A nanobody against a Robiginitomaculaceae HPt domain protein

The nanobody covers a mostly helical surface of an HPt domain-containing protein from Robiginitomaculaceae, where aliphatic and aromatic side chains lie among charged ones. The structures and binding outcomes described here are computational estimates, and none has been measured.

Target sequence: MNTQAIDFEHLNTYLGGEVSLIAEVFGLFKNQVEMWSKMMNADADDDSWASVMHSLKGSARAVGAARLAGLCAHGEELVGASNSPIRRAAHIDEIRFEIDRALIEIGRWEYRQTLASMRSGA

Starting nanobody: QVQLQESGGGLVQAGGSLRLSCVASGRTFGNLNTVWFRQAPGKERKFVAAIIFGLPYLAESVKGRFTISRDNAKNTVHLQMNSLKPEDTAVYYCHSLDLDTDEQYWGKGTQVTVSS

Predicted complex (target, then binder):
């Protein structure tokens, strides 16, 4: 229940713990989810739907948001015979919830870096 | 299992240049976030350069001397190192996160030695 939305160990491993690079990745994530969340549409054609899910999945993996990435990967499969606007709508709700969780954890991380910067600053 | 292979390291005099390559068989770098690290003897591994969502990033210590690029046709990421200094001496590793599978790949490293 209280699992963090961001796998910081995964993120730190591939980015080498480099604070400035992690901050860039989080900034890119915020821009990506802002854009793609507005484009989520349960009634979209399969190509448009899958493209949005694919883009959100990549963004989620880049910041270590494993649950969000998993939801987006499952969303990519809601095409063809599996296309169901009802299922897609429920998926959008879950995705939005996980985006919000990720943004909260990113904000907490950013606040901690601000505090750390004040302590080590000249 | 997919593996990364670095090449292009070697011995060079200060002020010289080297070009490192990182190749991944069976995977395209178009869907990978790739980071170059280096590790000098007795020191922790340090970030050097990265391509994140196709955009280049460089550590402050190498800005203006190093560049990073991706050649999707050859499935290769390059680290061009110019104006090399003895402090650049290290084993250089490439590391990638696959955005399609969430798998991480590491290379074995390539030695760069800069003599004065």
């Amino acid at each position: 229940m209280n699992t963090q939305a961001i796998d910081f160990e995964h993120l730190n491993t591939y980015l080498g713990g480099e604070v400035s690079l992690i901050a860039e990745v989080f900034g890119l994530f915020k821009n990506q989810v802002e854009m793609w969340s507005k484009m989520m549409n349960a009634d979209a054609d399969d190509d448009s739907w899958a493209s949005v899910m694919h883009s959100l999945k990549g963004s989620a993996r880049a910041v270590g948001a494993a649950r969000l990435a998993g939801l987006c990967a499952h969303g990519e499969e809601l095409v063809g015979a599996s296309n169901s606007p009802i299922r897609r709508a429920a998926h959008i709700d879950e995705i939005r919830f996980e985006i919000d969780r990720a943004l909260i954890e990113i904000g907490r991380w950013e606040y901690r870096q601000t505090l750390a910067s004040m302590r080590s600053g000249a | 299992q997919v593996q990364l292979q670095e090449s292009g390291g070697g011995l060079v005099q200060a002020g010289g240049s080297l070009r490192l390559s990182c190749v991944a068989s069976g995977r395209t770098f178009g869907n990978l976030n790739t980071v170059w690290f280096r590790q000098a003897p007795g020191k922790e591994r340090k970030f050097v350069a990265a391509i994140i969502f196709g955009l280049p990033y460089l550590a402050e210590s190498v800005k203006g001397r190093f560049t990073i690029s991706r050649d999707n046709a050859k499935n290769t990421v390059h680290l061009q190192m110019n104006s090399l200094k003895p402090e650049d001496t290290a084993v250089y590793y490439c590391h990638s996160l696959d955005l399609d599978t969430d798998e991480q790949y590491w290379g074995k490293g390539t030695q760069v030695t800069v003599s004065s």

Numbering runs sequentially along each chain and follows no antibody scheme. At the outset, the binder's CDR1 and CDR3 meet target Y14, with CDR3 also reaching H10 and R61. CDR2 lies across target L21, E24, V25, L28, G58 and A62, while framework residues cover L15, G16, E18 and L21. Mutations are always in the binder, and each mutant is compared with the parent sequence, meaning the best design up to that point.

Binding-wise, the L55R+Q104D mutant is predicted to be severely impaired. In the parent, CDR2 residue L55 only grazes target L28, and CDR3 residue Q104 hydrogen bonds to target H10. The mutant cannot be placed reliably on the target. A shorter, charged aspartate might serve H10 poorly, but the two mutations cannot be judged separately here.

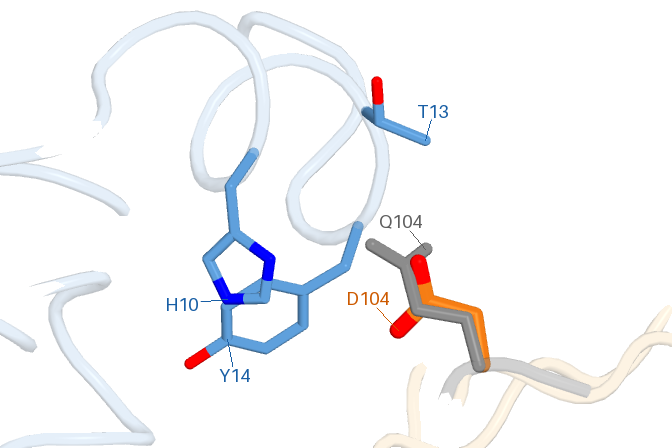
Q104D beside target H10, T13 and Y14, with the old side chain in gray, the new one in orange and target residues in blue. Throughout, dashed lines are the polar contacts of just the one model drawn; the description keeps to bonds found in a majority of the models.

With the parent sequence as the baseline, F53L+L55R raises predicted affinity. In CDR2, F53 lies against target L28, G58 and A62, whereas leucine meets L28, S59 and A62. R55 now rests on target L28, presumably through the aliphatic part of its long side chain. Either change could supply the gain, and both are carried forward. Since R55 is tolerated here, Q104D becomes the likelier cause of the previous loss.

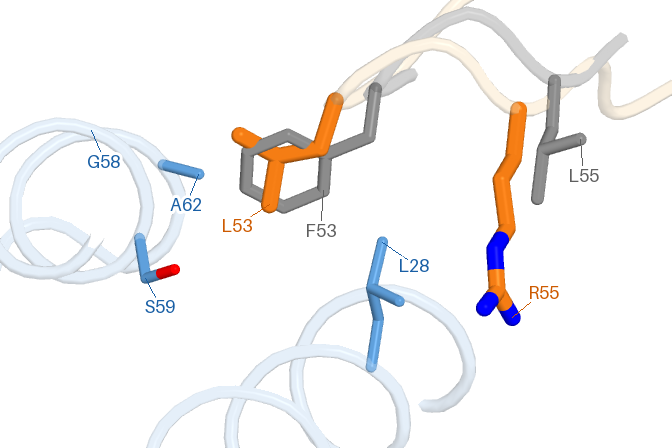
F53L+L55R with target L28, G58, S59 and A62.

In the presence of V35L+Y57F, modelled binding appears enhanced. In this parent, CDR1 residue V35 hardly reaches target Y14 and L15, but the longer leucine packs against both. In CDR2, F57 keeps the tyrosine's contacts with target L21 and E24 and adds L28. Fuller nonpolar packing plausibly explains the gain, which comes even though binder Q104 loses its hydrogen bond and packing with target H10. Both mutations join the parent sequence, with their separate shares unknown.

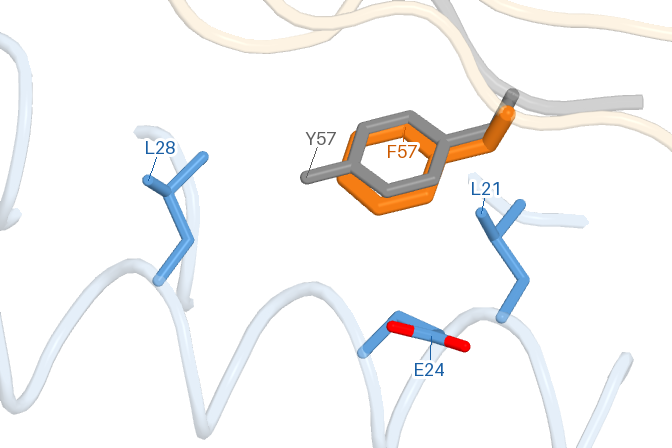
Y57F with target L21, E24 and L28.

For binding, the I52M+R55D mutant is predicted to be far worse than its parent. Binder I52 normally sits on target V25 and R55 on target L28, and no dependable complex emerges once both are replaced. Methionine gives up isoleucine's branched shape, and aspartate offers little nonpolar surface to a leucine, so either could be responsible.

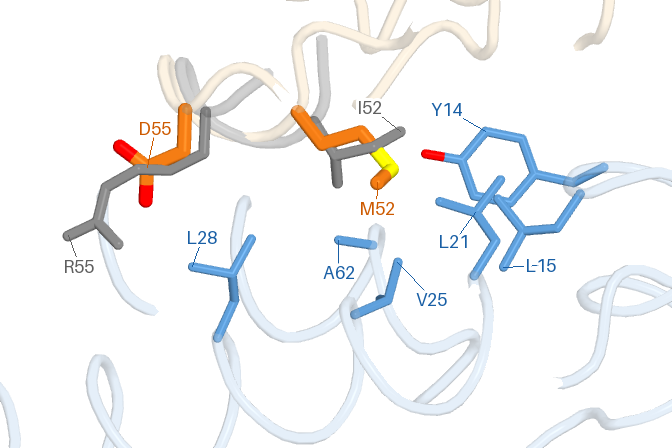
I52M+R55D with target Y14, L15, L21, V25, L28 and A62.

Against the parent sequence, L53V sharply lowers predicted affinity. Binder L53 now spans target L28, G58, S59 and A62, but valine retains only L28. New contacts from binder I52 to target Y14, and from binder L99 to target G58 and R61, do not compensate. Valine is also nonpolar, so the likely problem is that it is too short to bridge these parts of the target.

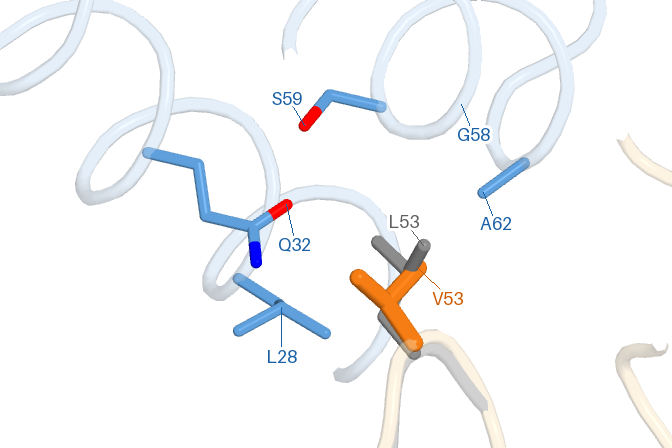
L53V with target L28, Q32, G58, S59 and A62.

With F57R, computed binding appears greatly diminished. The binder's phenyl ring covers target L21, E24 and L28, while arginine merely brushes S20 and L21. Target E24 might seem to invite a positive charge, but no salt bridge appears. The site seems to reward a flat, nonpolar surface over a potential charge partner.

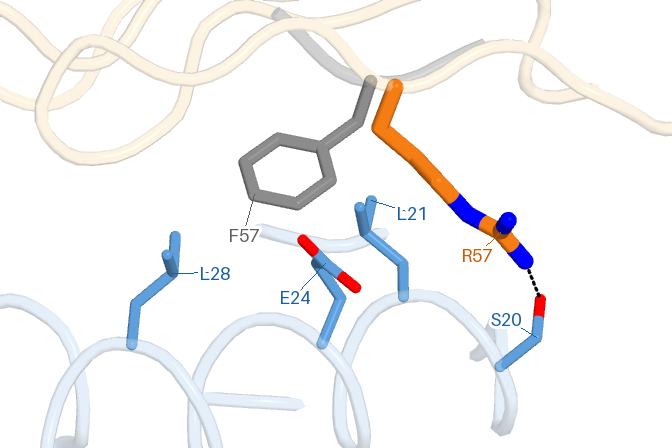
F57R with target S20, L21, E24 and L28.

The L97F mutant is predicted to bind much more weakly. CDR3 residue L97 packs against target Y14, and phenylalanine extends this to H10 and R61. Binder L99 gains contact with target A62, while binder D102 trades its hydrogen bond to target H10 for a salt bridge with R61. These contacts do not explain so large a loss, though the bigger ring may crowd the loop.

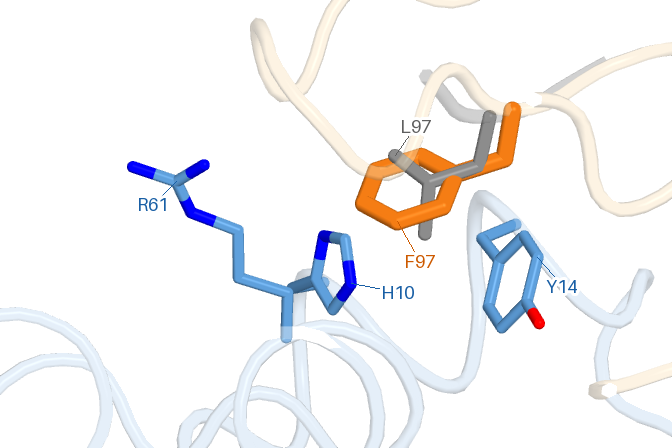
L97F with target H10, Y14 and R61.

Relative to the parent sequence, L53T+F57Y lowers expected affinity steeply. The parent's L53 and F57 both bear on target L28 and the surface to either side, and the mutant has no credible bound arrangement. Threonine is the stronger suspect, since it is as short as valine and more polar, and earlier designs accommodate Y57.

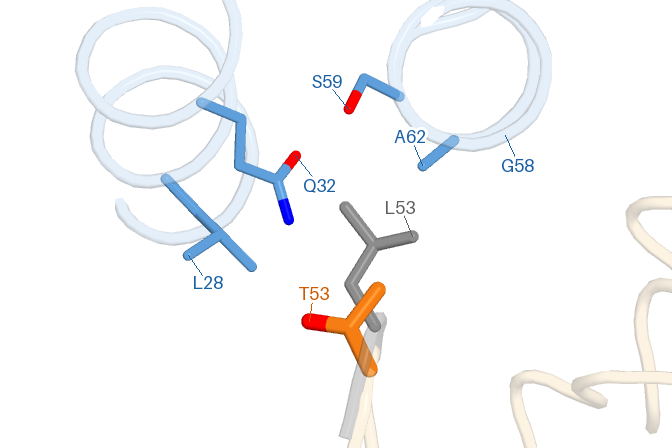
L53T with target L28, Q32, G58, S59 and A62.

In the presence of Q104L, predicted binding appears enhanced. In this parent, binder Q104 packs against target Y14 but no longer hydrogen bonds to H10. Leucine packs against both rings, suggesting that a nonpolar side chain makes better use of the spot. Binder H95 also gains a hydrogen bond to the backbone of target Y14, and binder D102 gains packing against target H10. Q104L is carried forward.

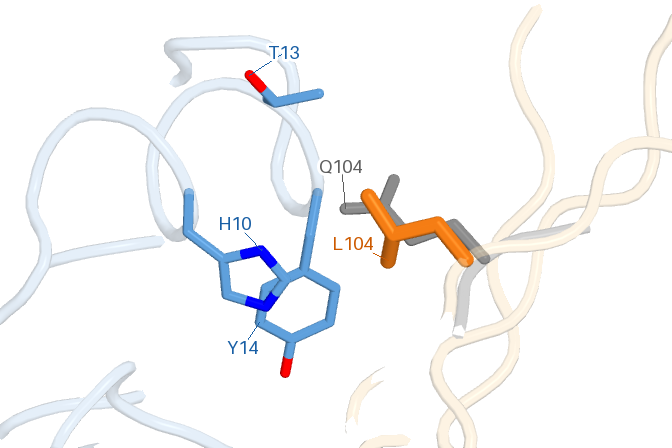
Q104L with target H10, T13 and Y14.

Binding-wise, the H95V mutant is predicted to be impaired. CDR3 residue H95 both packs against target Y14 and hydrogen bonds to its backbone. Valine has no side-chain hydrogen-bonding group and makes no lasting contact with the target, and binder L104 also slips off target H10. Histidine's reach and polar ring probably help seat this part of the loop.

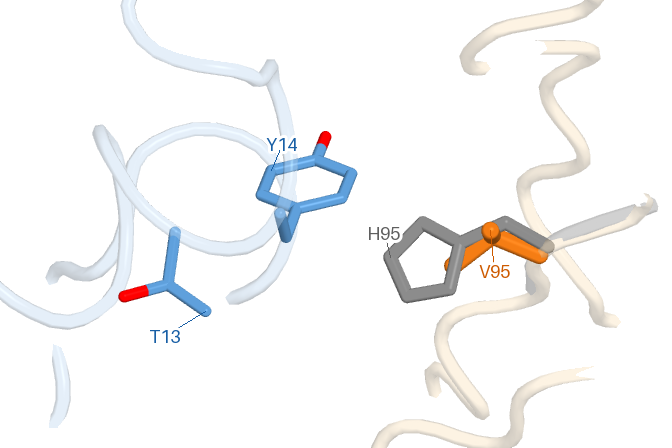
H95V with target T13 and Y14.

With the parent sequence as the baseline, N33M+F57R lowers predicted affinity drastically. Methionine cannot reproduce the hydrogen bond from CDR1 residue N33 to target Y14, and arginine again removes the ring that covers target L21, E24 and L28. The resulting complex is too uncertain to interpret. F57R alone already causes a large loss, so little can be learned about N33M.

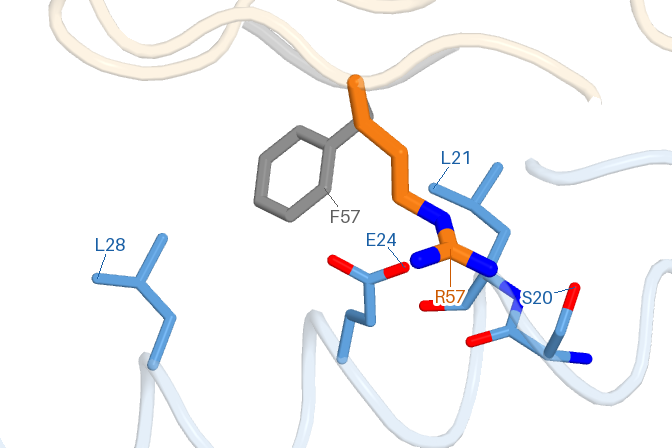
F57R, with the mutant laid onto the earlier design's pose, beside target S20, L21, E24 and L28.

With N33K+L53P, modelled binding appears severely diminished. The parent's N33 hydrogen bonds to target Y14 and its L53 reaches from target L28 to A62, whereas the mutant has no trustworthy placement. Lysine puts a long, charged group where a compact amide was, and proline both shortens the side chain and constrains the CDR2 backbone. Either could account for the result.

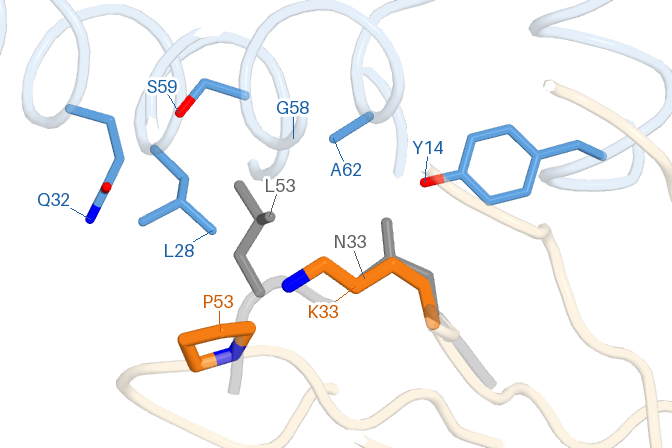
L53P+N33K, with the mutant laid onto the earlier design's pose, beside target Y14, L28, Q32, G58, S59 and A62.

The L53G mutant is expected to be a far poorer binder. Leucine's packing against target L28, G58, S59 and A62 gives way to faint contact with L28 and Q32. Binder L99 picks up target A62, without rescuing the design. Together with L53V, this suggests that the site needs a side chain long enough to fill it.

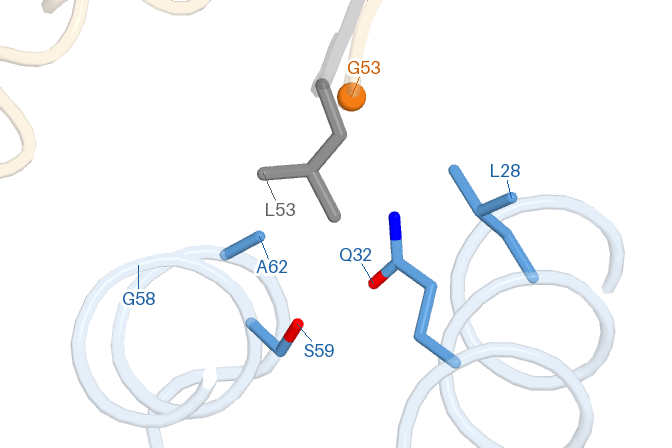
L53G with target L28, Q32, G58, S59 and A62.

Compared with the parent sequence, L35T+D102S greatly lowers computed affinity. Binder L35 covers target Y14 and L15, but threonine scarcely reaches Y14. In CDR3, D102 hydrogen bonds to target H10 and packs against H10 and R61, while serine keeps only a hydrogen bond to R61. Binder N33 gains packing on target Y14, but binder H95 loses its bond to that residue's backbone and binder L53 leaves target G58. The loss is spread across the interface and cannot be assigned to one mutation.

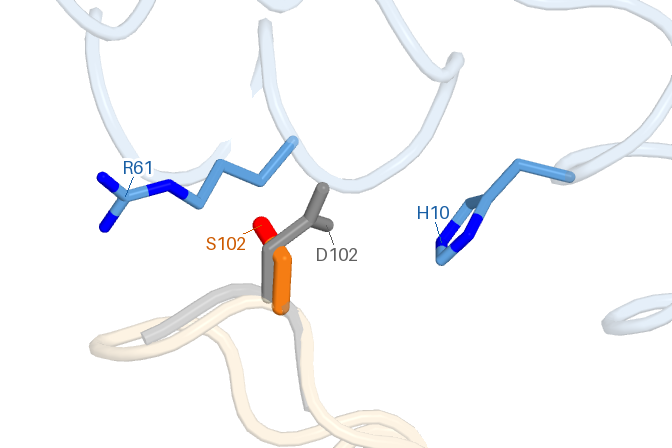
D102S with target H10 and R61.

In the presence of L97T+L104P, predicted binding appears much diminished. Both binder leucines rest on target Y14, with L104 also covering H10, and the mutant yields no reliable complex. Threonine and proline offer these rings less nonpolar surface, and proline may distort CDR3, though their effects are not separated.

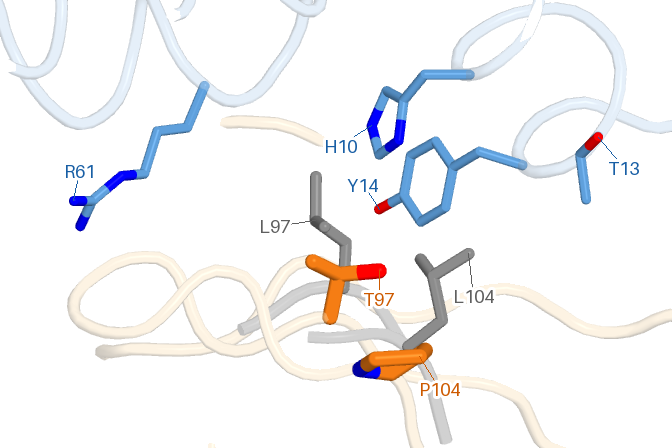
L97T+L104P with target H10, T13, Y14 and R61.

Binding-wise, the D102G mutant is predicted to be essentially unchanged. Glycine gives up the aspartate's hydrogen bond to target H10 and only skims H10 and R61, and binder L99 loses its backbone hydrogen bond to target R61. These interactions apparently add little on balance, which points toward L35T as the main cost in L35T+D102S, although serine is not tested alone. The parent sequence keeps D102.

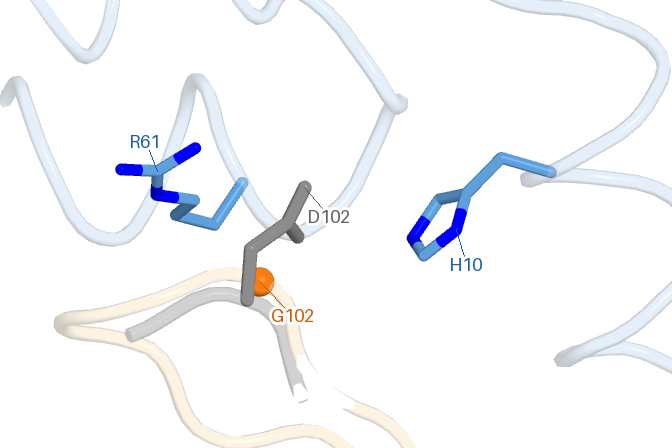
D102G with target H10 and R61.

Against the parent sequence, I52D+L104M lowers predicted affinity by a wide margin. The parent's I52 packs against target V25 and its L104 against target H10 and Y14, but the mutant cannot be positioned with confidence. A carboxylate facing valine is the more obvious mismatch, since methionine stays nonpolar, but neither mutation is isolated.

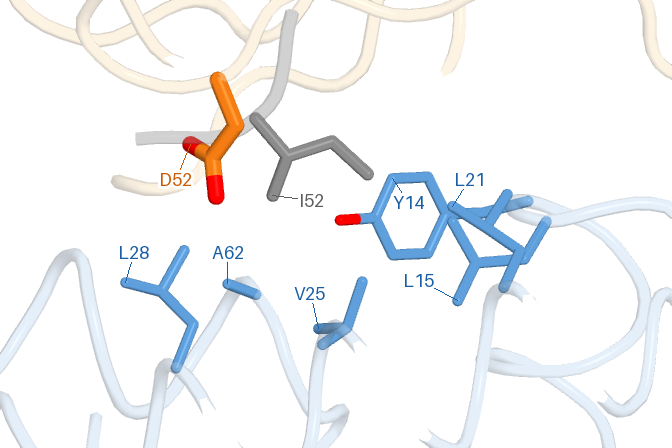
I52D, with the mutant laid onto the earlier design's pose, beside target Y14, L15, L21, V25, L28 and A62.

With L53F+D102Q, modelled binding appears strongly diminished. Phenylalanine touches the same target residues as leucine, namely L28, G58, S59 and A62. Glutamine still packs against target H10 and R61 but loses the hydrogen bond to H10, and binder L99 gains target A62. The contacts leave the size of the loss unexplained. Because D102G loses that hydrogen bond at little cost, an oversized ring at binder position 53 is a plausible cause, though the added bulk of Q102 could also matter.

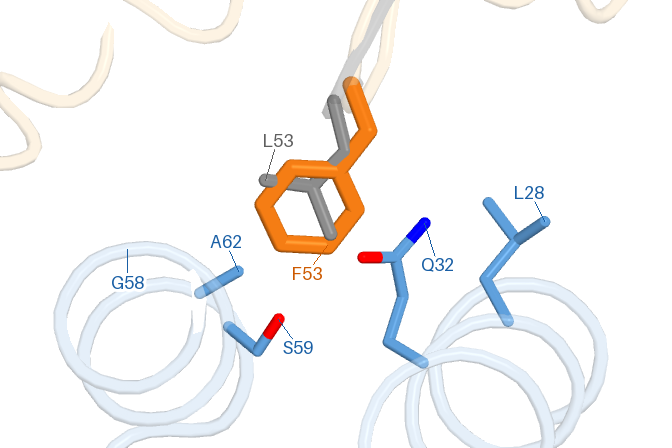
L53F with target L28, Q32, G58, S59 and A62.

The best design overall carries V35L+F53L+L55R+Y57F+Q104L. It is predicted to bind far better than the starting nanobody, and its interface is modelled with confidence.

Final nanobody: QVQLQESGGGLVQAGGSLRLSCVASGRTFGNLNTLWFRQAPGKERKFVAAIILGRPFLAESVKGRFTISRDNAKNTVHLQMNSLKPEDTAVYYCHSLDLDTDELYWGKGTQVTVSS

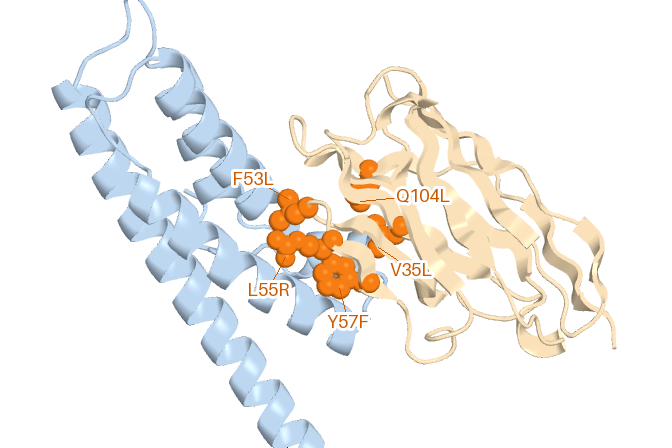
The whole final complex, with the target in pale blue, the binder in pale orange and side chains that differ from the start as orange spheres.

For this target, the predictions favor closely fitted nonpolar packing in two regions. Around target H10, Y14 and L15, they favor leucines at binder positions 35, 97 and 104, with H95 hydrogen bonding to the Y14 backbone and N33 also bonding to Y14. On the surface running from target L21 through L28 to A62, they favor leucine at binder position 53 and phenylalanine at 57, supported by I52 on target V25 and R55 on target L28. The evidence is firmest at binder positions 53, 57, 95, 97 and 104, where single mutations change the outcome.

Framework residues F37 and F47 cover target L15, G16, E18 and L21 but remain untested. So do binder L99 and D100, whose backbones hydrogen bond to target R61, with D100 also forming a salt bridge to target K57. Binder position 102 can lose its side chain at little predicted cost.

The predictions argue against shortening binder L53, placing arginine at 57, replacing H95 with valine or enlarging L97 to phenylalanine. More tentatively, since the evidence comes from paired mutations, they disfavor aspartate at binder positions 52, 55 and 104, and threonine or proline in place of the interface leucines. Side chains that match the size and character of their site fare better than those that simply touch more of the target.